The binder covers a broad, largely hydrophobic surface on a putative esterase from Heliophilum fasciatum. Its helix lies against a helical patch rich in tryptophan, its last strand pairs with a strand of the target, and its other strands rest on aromatic side chains nearby. All structures here, and all verdicts on whether binding improves, suffers or stays put, are computed rather than measured.

Target sequence: MTPPPEARARRHNDYDRYIANEFVPLVRARLACEGRHGQKFMATGCSLGAYHAANFFFRHPDIFDTVIALSGPYSAKFSVGDFMNEDVYMNSPLSYLPNLTDPAYLEPLRQSEIIIATGQGRWEEEIIPETRALQAILESKNIPAWVDFWGYDVDHDWPWWRIQMPYFLSHLPNLKPAAPFSLQDP

Starting binder: MFSIKDVLEFIEIIKEFLGLDDVENVFFNDDGKDVVVVDDDDVVDVDDDDDDDGFYVFIVPRPS

Each design makes substitutions in the binder and is compared with the incumbent, the best design so far.

Phe28His/Val60Gln/Arg62His is predicted to weaken binding. Originally, Phe28 sits among the target's Tyr15, Tyr18, Ile19 and Phe56, Val60 pairs with target Met42, and Arg62 forms a salt bridge with target Asp65. The variant cannot be placed reliably. Making two hydrophobic contacts polar may be costly, but no substitution can be blamed individually.

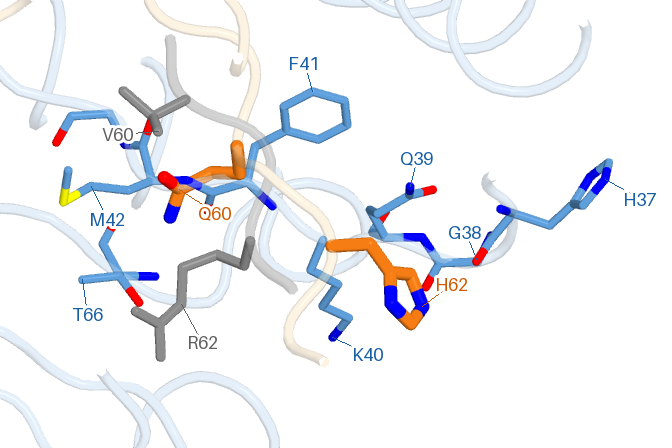
Val60Gln and Arg62His overlaid on the earlier pose near target Lys40, Phe41 and Met42, with old side chains gray, new ones orange and target residues blue. Dashes in these pictures mark polar contacts in a single prediction; the description keeps to bonds found in a majority of the models.

The prediction for Phe2Leu/Ile13Tyr is weaker binding. In the incumbent, Phe2 leans on target Trp158, while the helix residue Ile13 meets target Arg162, Met165 and Pro166. No dependable model of the new complex emerges. Losing one ring could loosen the fit, and adding another could crowd the helix.

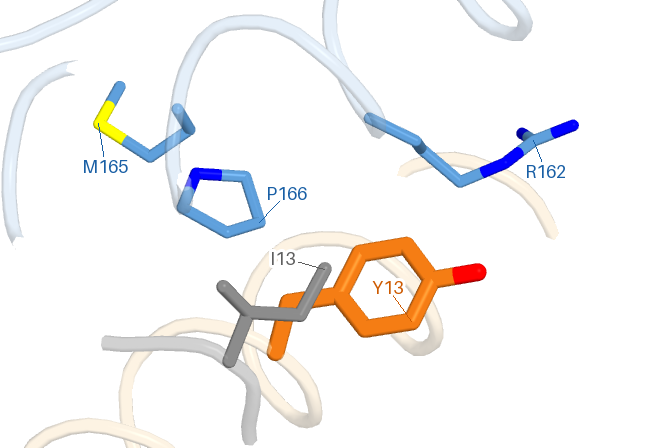
Ile13Tyr beside target Arg162, Met165 and Pro166.

Gly32Leu is predicted to be harmless, though no help. This second-strand glycine only grazes target Arg11 and Tyr15, and leucine finds no lasting contact. Neighboring hydrogen bonds to those two residues rearrange, and the starting binder stays the incumbent.

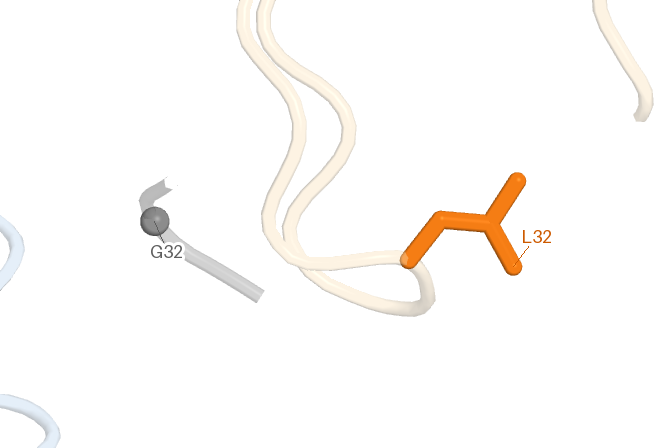
Gly32Leu with the old binder overlaid on the new pose and no target residue close enough to draw.

Ser64Asp leaves predicted binding about the same. The terminal serine brushes target Gln39, whereas aspartate hydrogen-bonds to it and forms a salt bridge with target Arg36. Such bonds at a chain end may gain little over contact with water. The substitution is not kept.

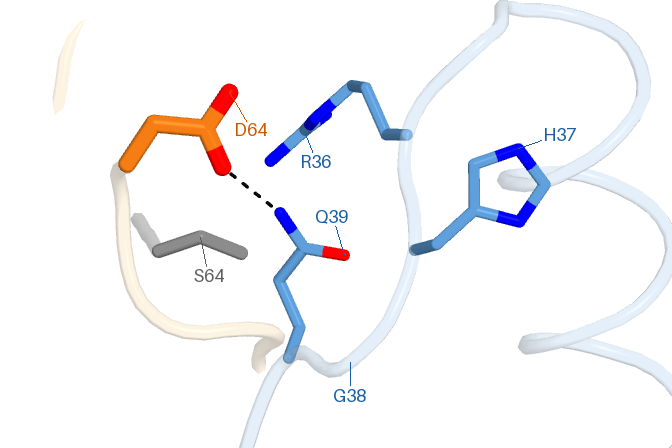
Ser64Asp near target Arg36, His37, Gly38 and Gln39.

Tyr56His/Phe58Tyr is predicted to be harmful. Tyr56, in the loop before the third strand, makes only glancing contact with target Gly45 and Gly49, while Phe58 pairs with target Thr44 and rests against it. The variant's placement is uncertain, and the old contacts do not explain the loss.

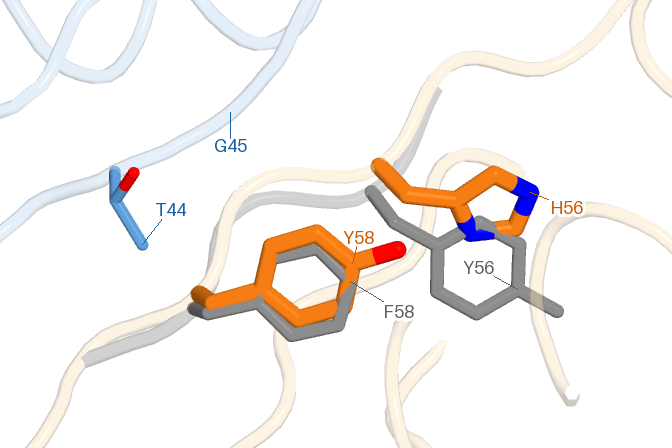
Phe58Tyr and Tyr56His with target Thr44 and Gly45.

With Asp34Pro, binding is predicted to strengthen. The second-strand aspartate has no stable partner on the target, but proline lies against target Tyr18, taking over from binder Val35. Binder Val36 also reaches target Phe23, although Phe28 loses target Phe56. Proline's nonpolar ring suits an aromatic face, and its rigidity may help too. This design becomes the incumbent.

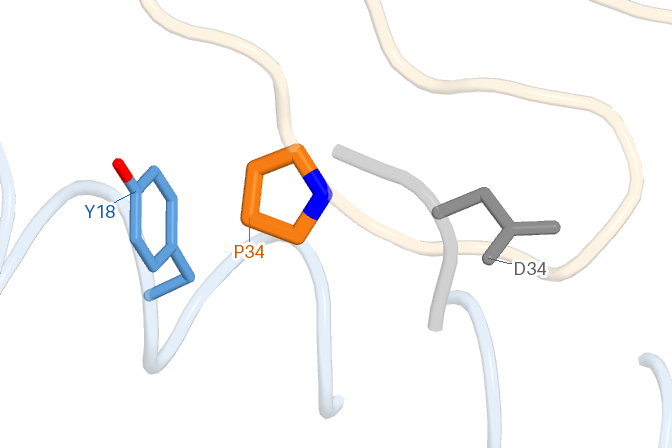
Asp34Pro beside target Tyr18, with the old binder overlaid on the new pose.

Asp6Phe/Phe55Met is expected to weaken binding. Asp6 on the helix touches target Trp158 and forms a salt bridge with target Arg162, and the loop residue Phe55 contacts target Tyr15, Leu48 and His52. The variant has no trustworthy bound structure. Phenylalanine cannot supply that salt bridge, a plausible cost, though the two effects are not separated.

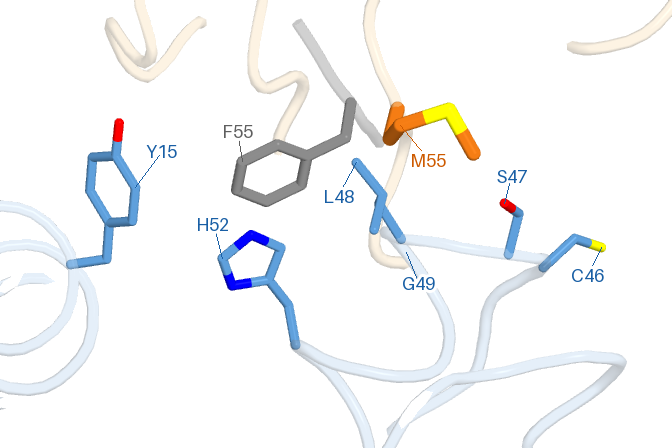
Phe55Met near target Tyr15, Leu48, Gly49 and His52.

Ile59Thr is predicted to weaken binding greatly. From the third strand, isoleucine reaches into a hydrophobic pocket formed by the target's Ile19, Phe23, Phe41 and Phe64. With threonine, the complex can no longer be modelled with confidence. Threonine is also branched, but it is smaller and polar, so it probably underfills the pocket and buries a hydroxyl without a partner.

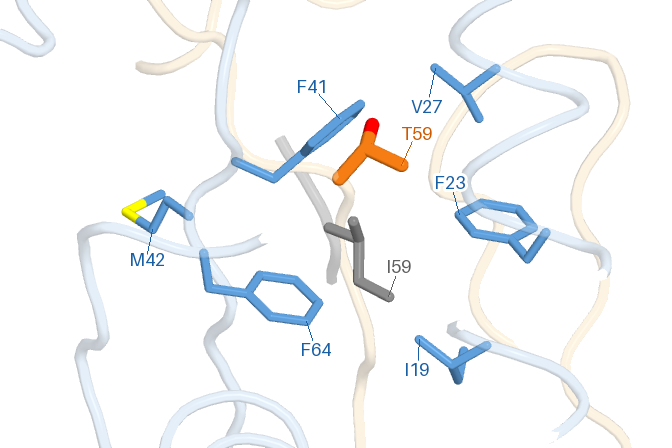
Ile59Thr overlaid on the earlier pose among target Ile19, Phe23, Phe41 and Phe64.

Phe17Lys/Arg62Leu is predicted to be helpful. On the helix, lysine keeps phenylalanine's contacts with target Pro166 and Leu169, presumably through its hydrocarbon stem, but loses Ser170. Leu62 gives up arginine's salt bridge to target Asp65 and hydrogen bonds to Thr66 and Asn174. It retains the backbone pairing with target Lys40 and settles against Phe41 and Met42. The salt bridge thus looks dispensable, although neither substitution can claim the gain alone. Both are carried forward.

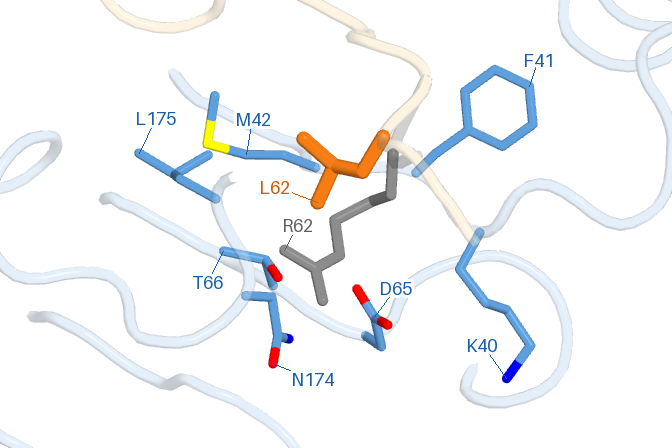
Arg62Leu with target Lys40, Phe41, Met42, Asp65 and Thr66.

Stronger binding is predicted for Glu24Phe/Gly54Lys/Phe58Tyr. In the first strand, Phe24 trades glutamate's salt bridge with target Arg30 for a ring against target Phe23 and Val27, hydrophobic neighbors that should suit it better. Position 54 has no consistent target contact before or after, and Tyr58 preserves the contacts with target Thr44 and Gly45. Phe24 is a plausible source of the gain, but is not tested alone. Tyrosine's acceptance here hints that Tyr56His caused the earlier trouble. All three join the incumbent.

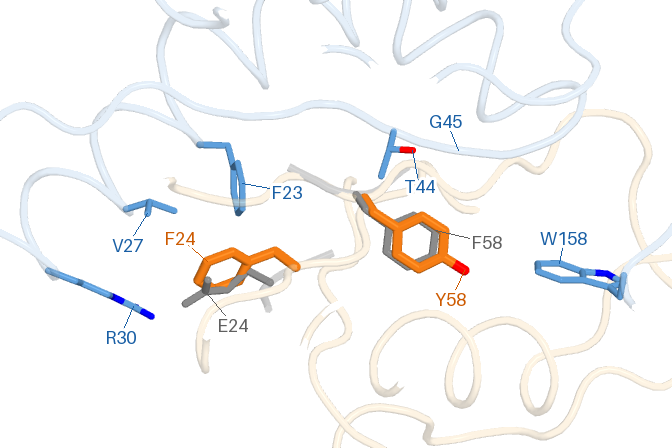
Phe58Tyr and Glu24Phe with target Phe23, Val27, Arg30, Thr44 and Gly45.

For Val36Leu/Val60His, the prediction is much weaker binding. Val36 touches target Phe23, and Val60 lies against target Met42 while pairing with its backbone. The variant's position on the target is unresolved. Valine favors strands, so either replacement could disturb the sheet. Both designs that put a larger, polar residue at position 60 fare worse, though each changes something else too.

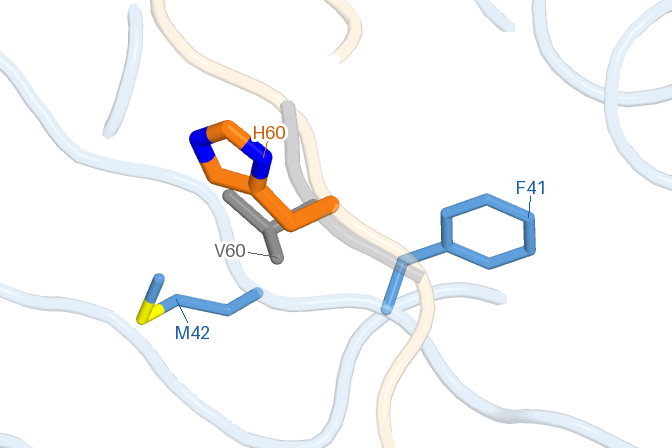
Val60His beside target Phe41 and Met42.

Phe55Gly is predicted to strengthen binding. The ring's contacts with target Tyr15, Leu48 and His52 give way to slight contact with Leu48, Gly49 and His52. Meanwhile, binder Asp53 comes to rest on target Leu48, hydrogen-bonding to its backbone and to Ser47. Glycine probably gives the loop the room or flexibility to make these bonds, which the bulkier methionine tried earlier may not offer. This design is the new incumbent.

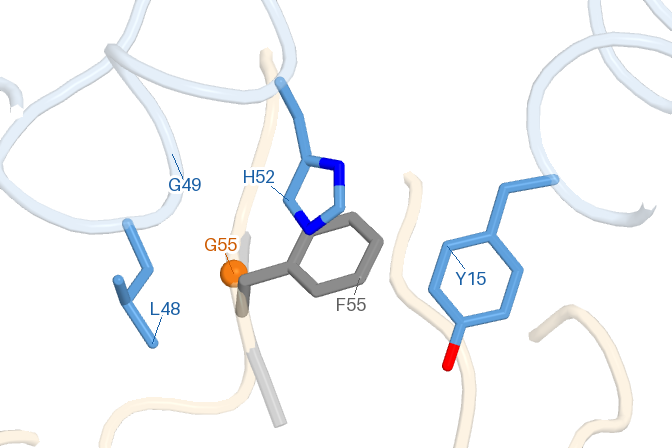
Phe55Gly near target Tyr15, Leu48, Gly49 and His52.

Val46Asp/Ser64Asn makes little difference to predicted binding. Loop position 46 has no persistent target contact with either residue. Asn64 keeps serine's hydrogen bond to the backbone of target His37 and adds bonds to Gly38 and Gln39, with no evident benefit. The incumbent stands.

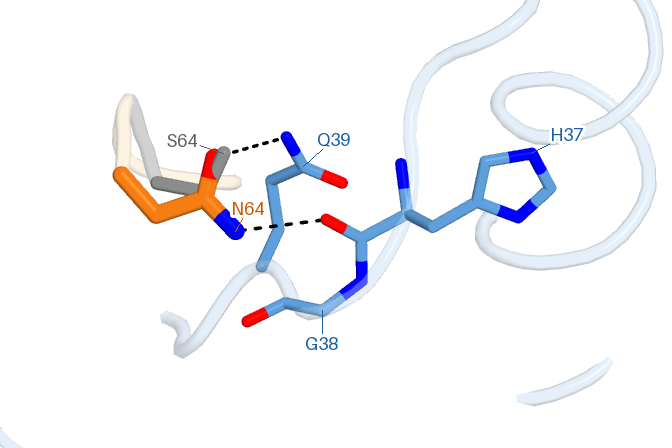
Ser64Asn with target His37, Gly38 and Gln39.

Phe24Met/Ile59Phe is predicted to be very harmful. Met24 still touches target Phe23 and Val27. Phe59 retains target Ile19 and Phe23, loses Phe41, and reaches Ala43, Phe56 and Phe64. Elsewhere, binder Asp53 loses its hydrogen bonds and Phe10 loses target Arg162. The larger ring may be too much for the pocket and shift the binder, though Met24 could contribute.

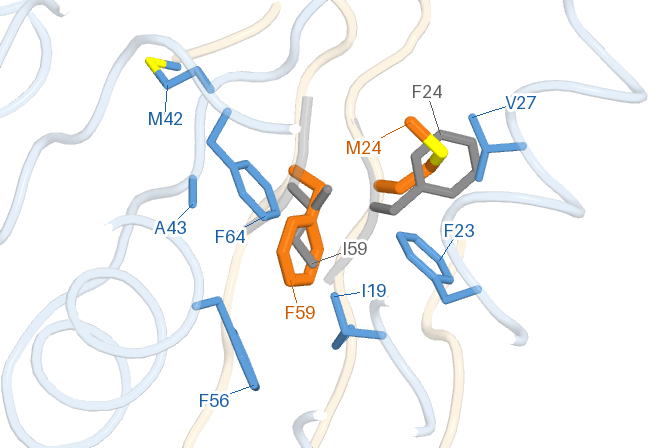
Ile59Phe and Phe24Met among target Ile19, Phe23, Val27, Ala43, Phe56 and Phe64.

Ser64Asn alone is predicted to be neutral. Asparagine again adds hydrogen bonds to target Gly38 and Gln39, and, as with aspartate, extra polar contacts at the tail seem to count for little. Serine stays.

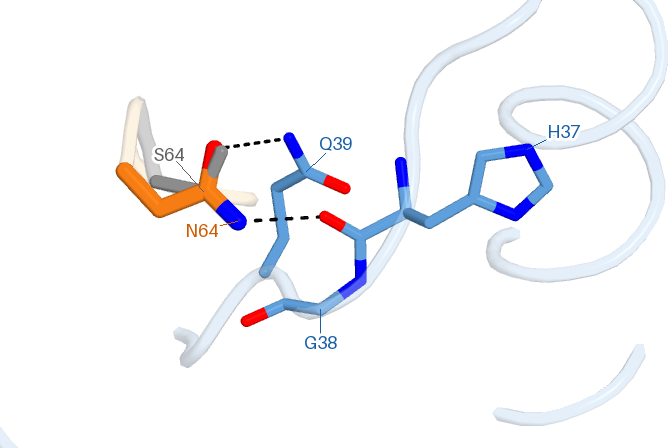
Ser64Asn near target His37, Gly38 and Gln39.

The best design overall carries Phe17Lys/Glu24Phe/Asp34Pro/Gly54Lys/Phe55Gly/Phe58Tyr/Arg62Leu. It is predicted to bind far better than the starting binder, with a confidently modelled interface.

Final binder: MFSIKDVLEFIEIIKEKLGLDDVFNVFFNDDGKPVVVVDDDDVVDVDDDDDDDKGYVYIVPLPS

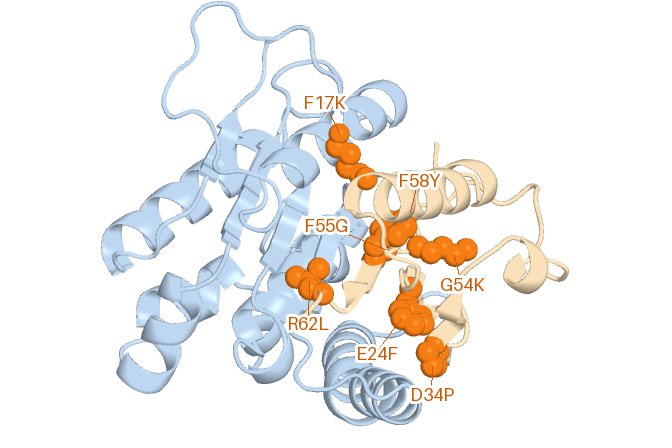
The final complex, with the target pale blue, the binder pale orange and side chains that differ from the start as orange spheres.

For this target, the predictions favor a binder whose positions 58, 60 and 62 pair with the backbone of target Thr44, Met42 and Lys40. Along that stretch, the best design has an aromatic residue at 58, valine at 60 and leucine at 62. The clearest side-chain preference is isoleucine at 59, reaching toward target Ile19, Phe23 and Phe41. Avoid a small polar residue there, and be wary of a large ring or of polar replacements at 60.

The predictions also favor nonpolar cover for the target's Tyr15, Tyr18, Phe23 and Val27, supplied by binder Phe24, Phe28, Pro34 and Val36. Glycine suits position 55, apparently freeing binder Asp53 to bond with target Ser47 and Leu48. On the helix side, the favored designs keep Phe2, Phe10 and Ile13 against the target patch of Trp158, Met165 and Pro166, with Asp6 and Glu9 facing target Arg162, though none of these is tested singly. Extra polar bonds at the binder's tail bring no predicted gain.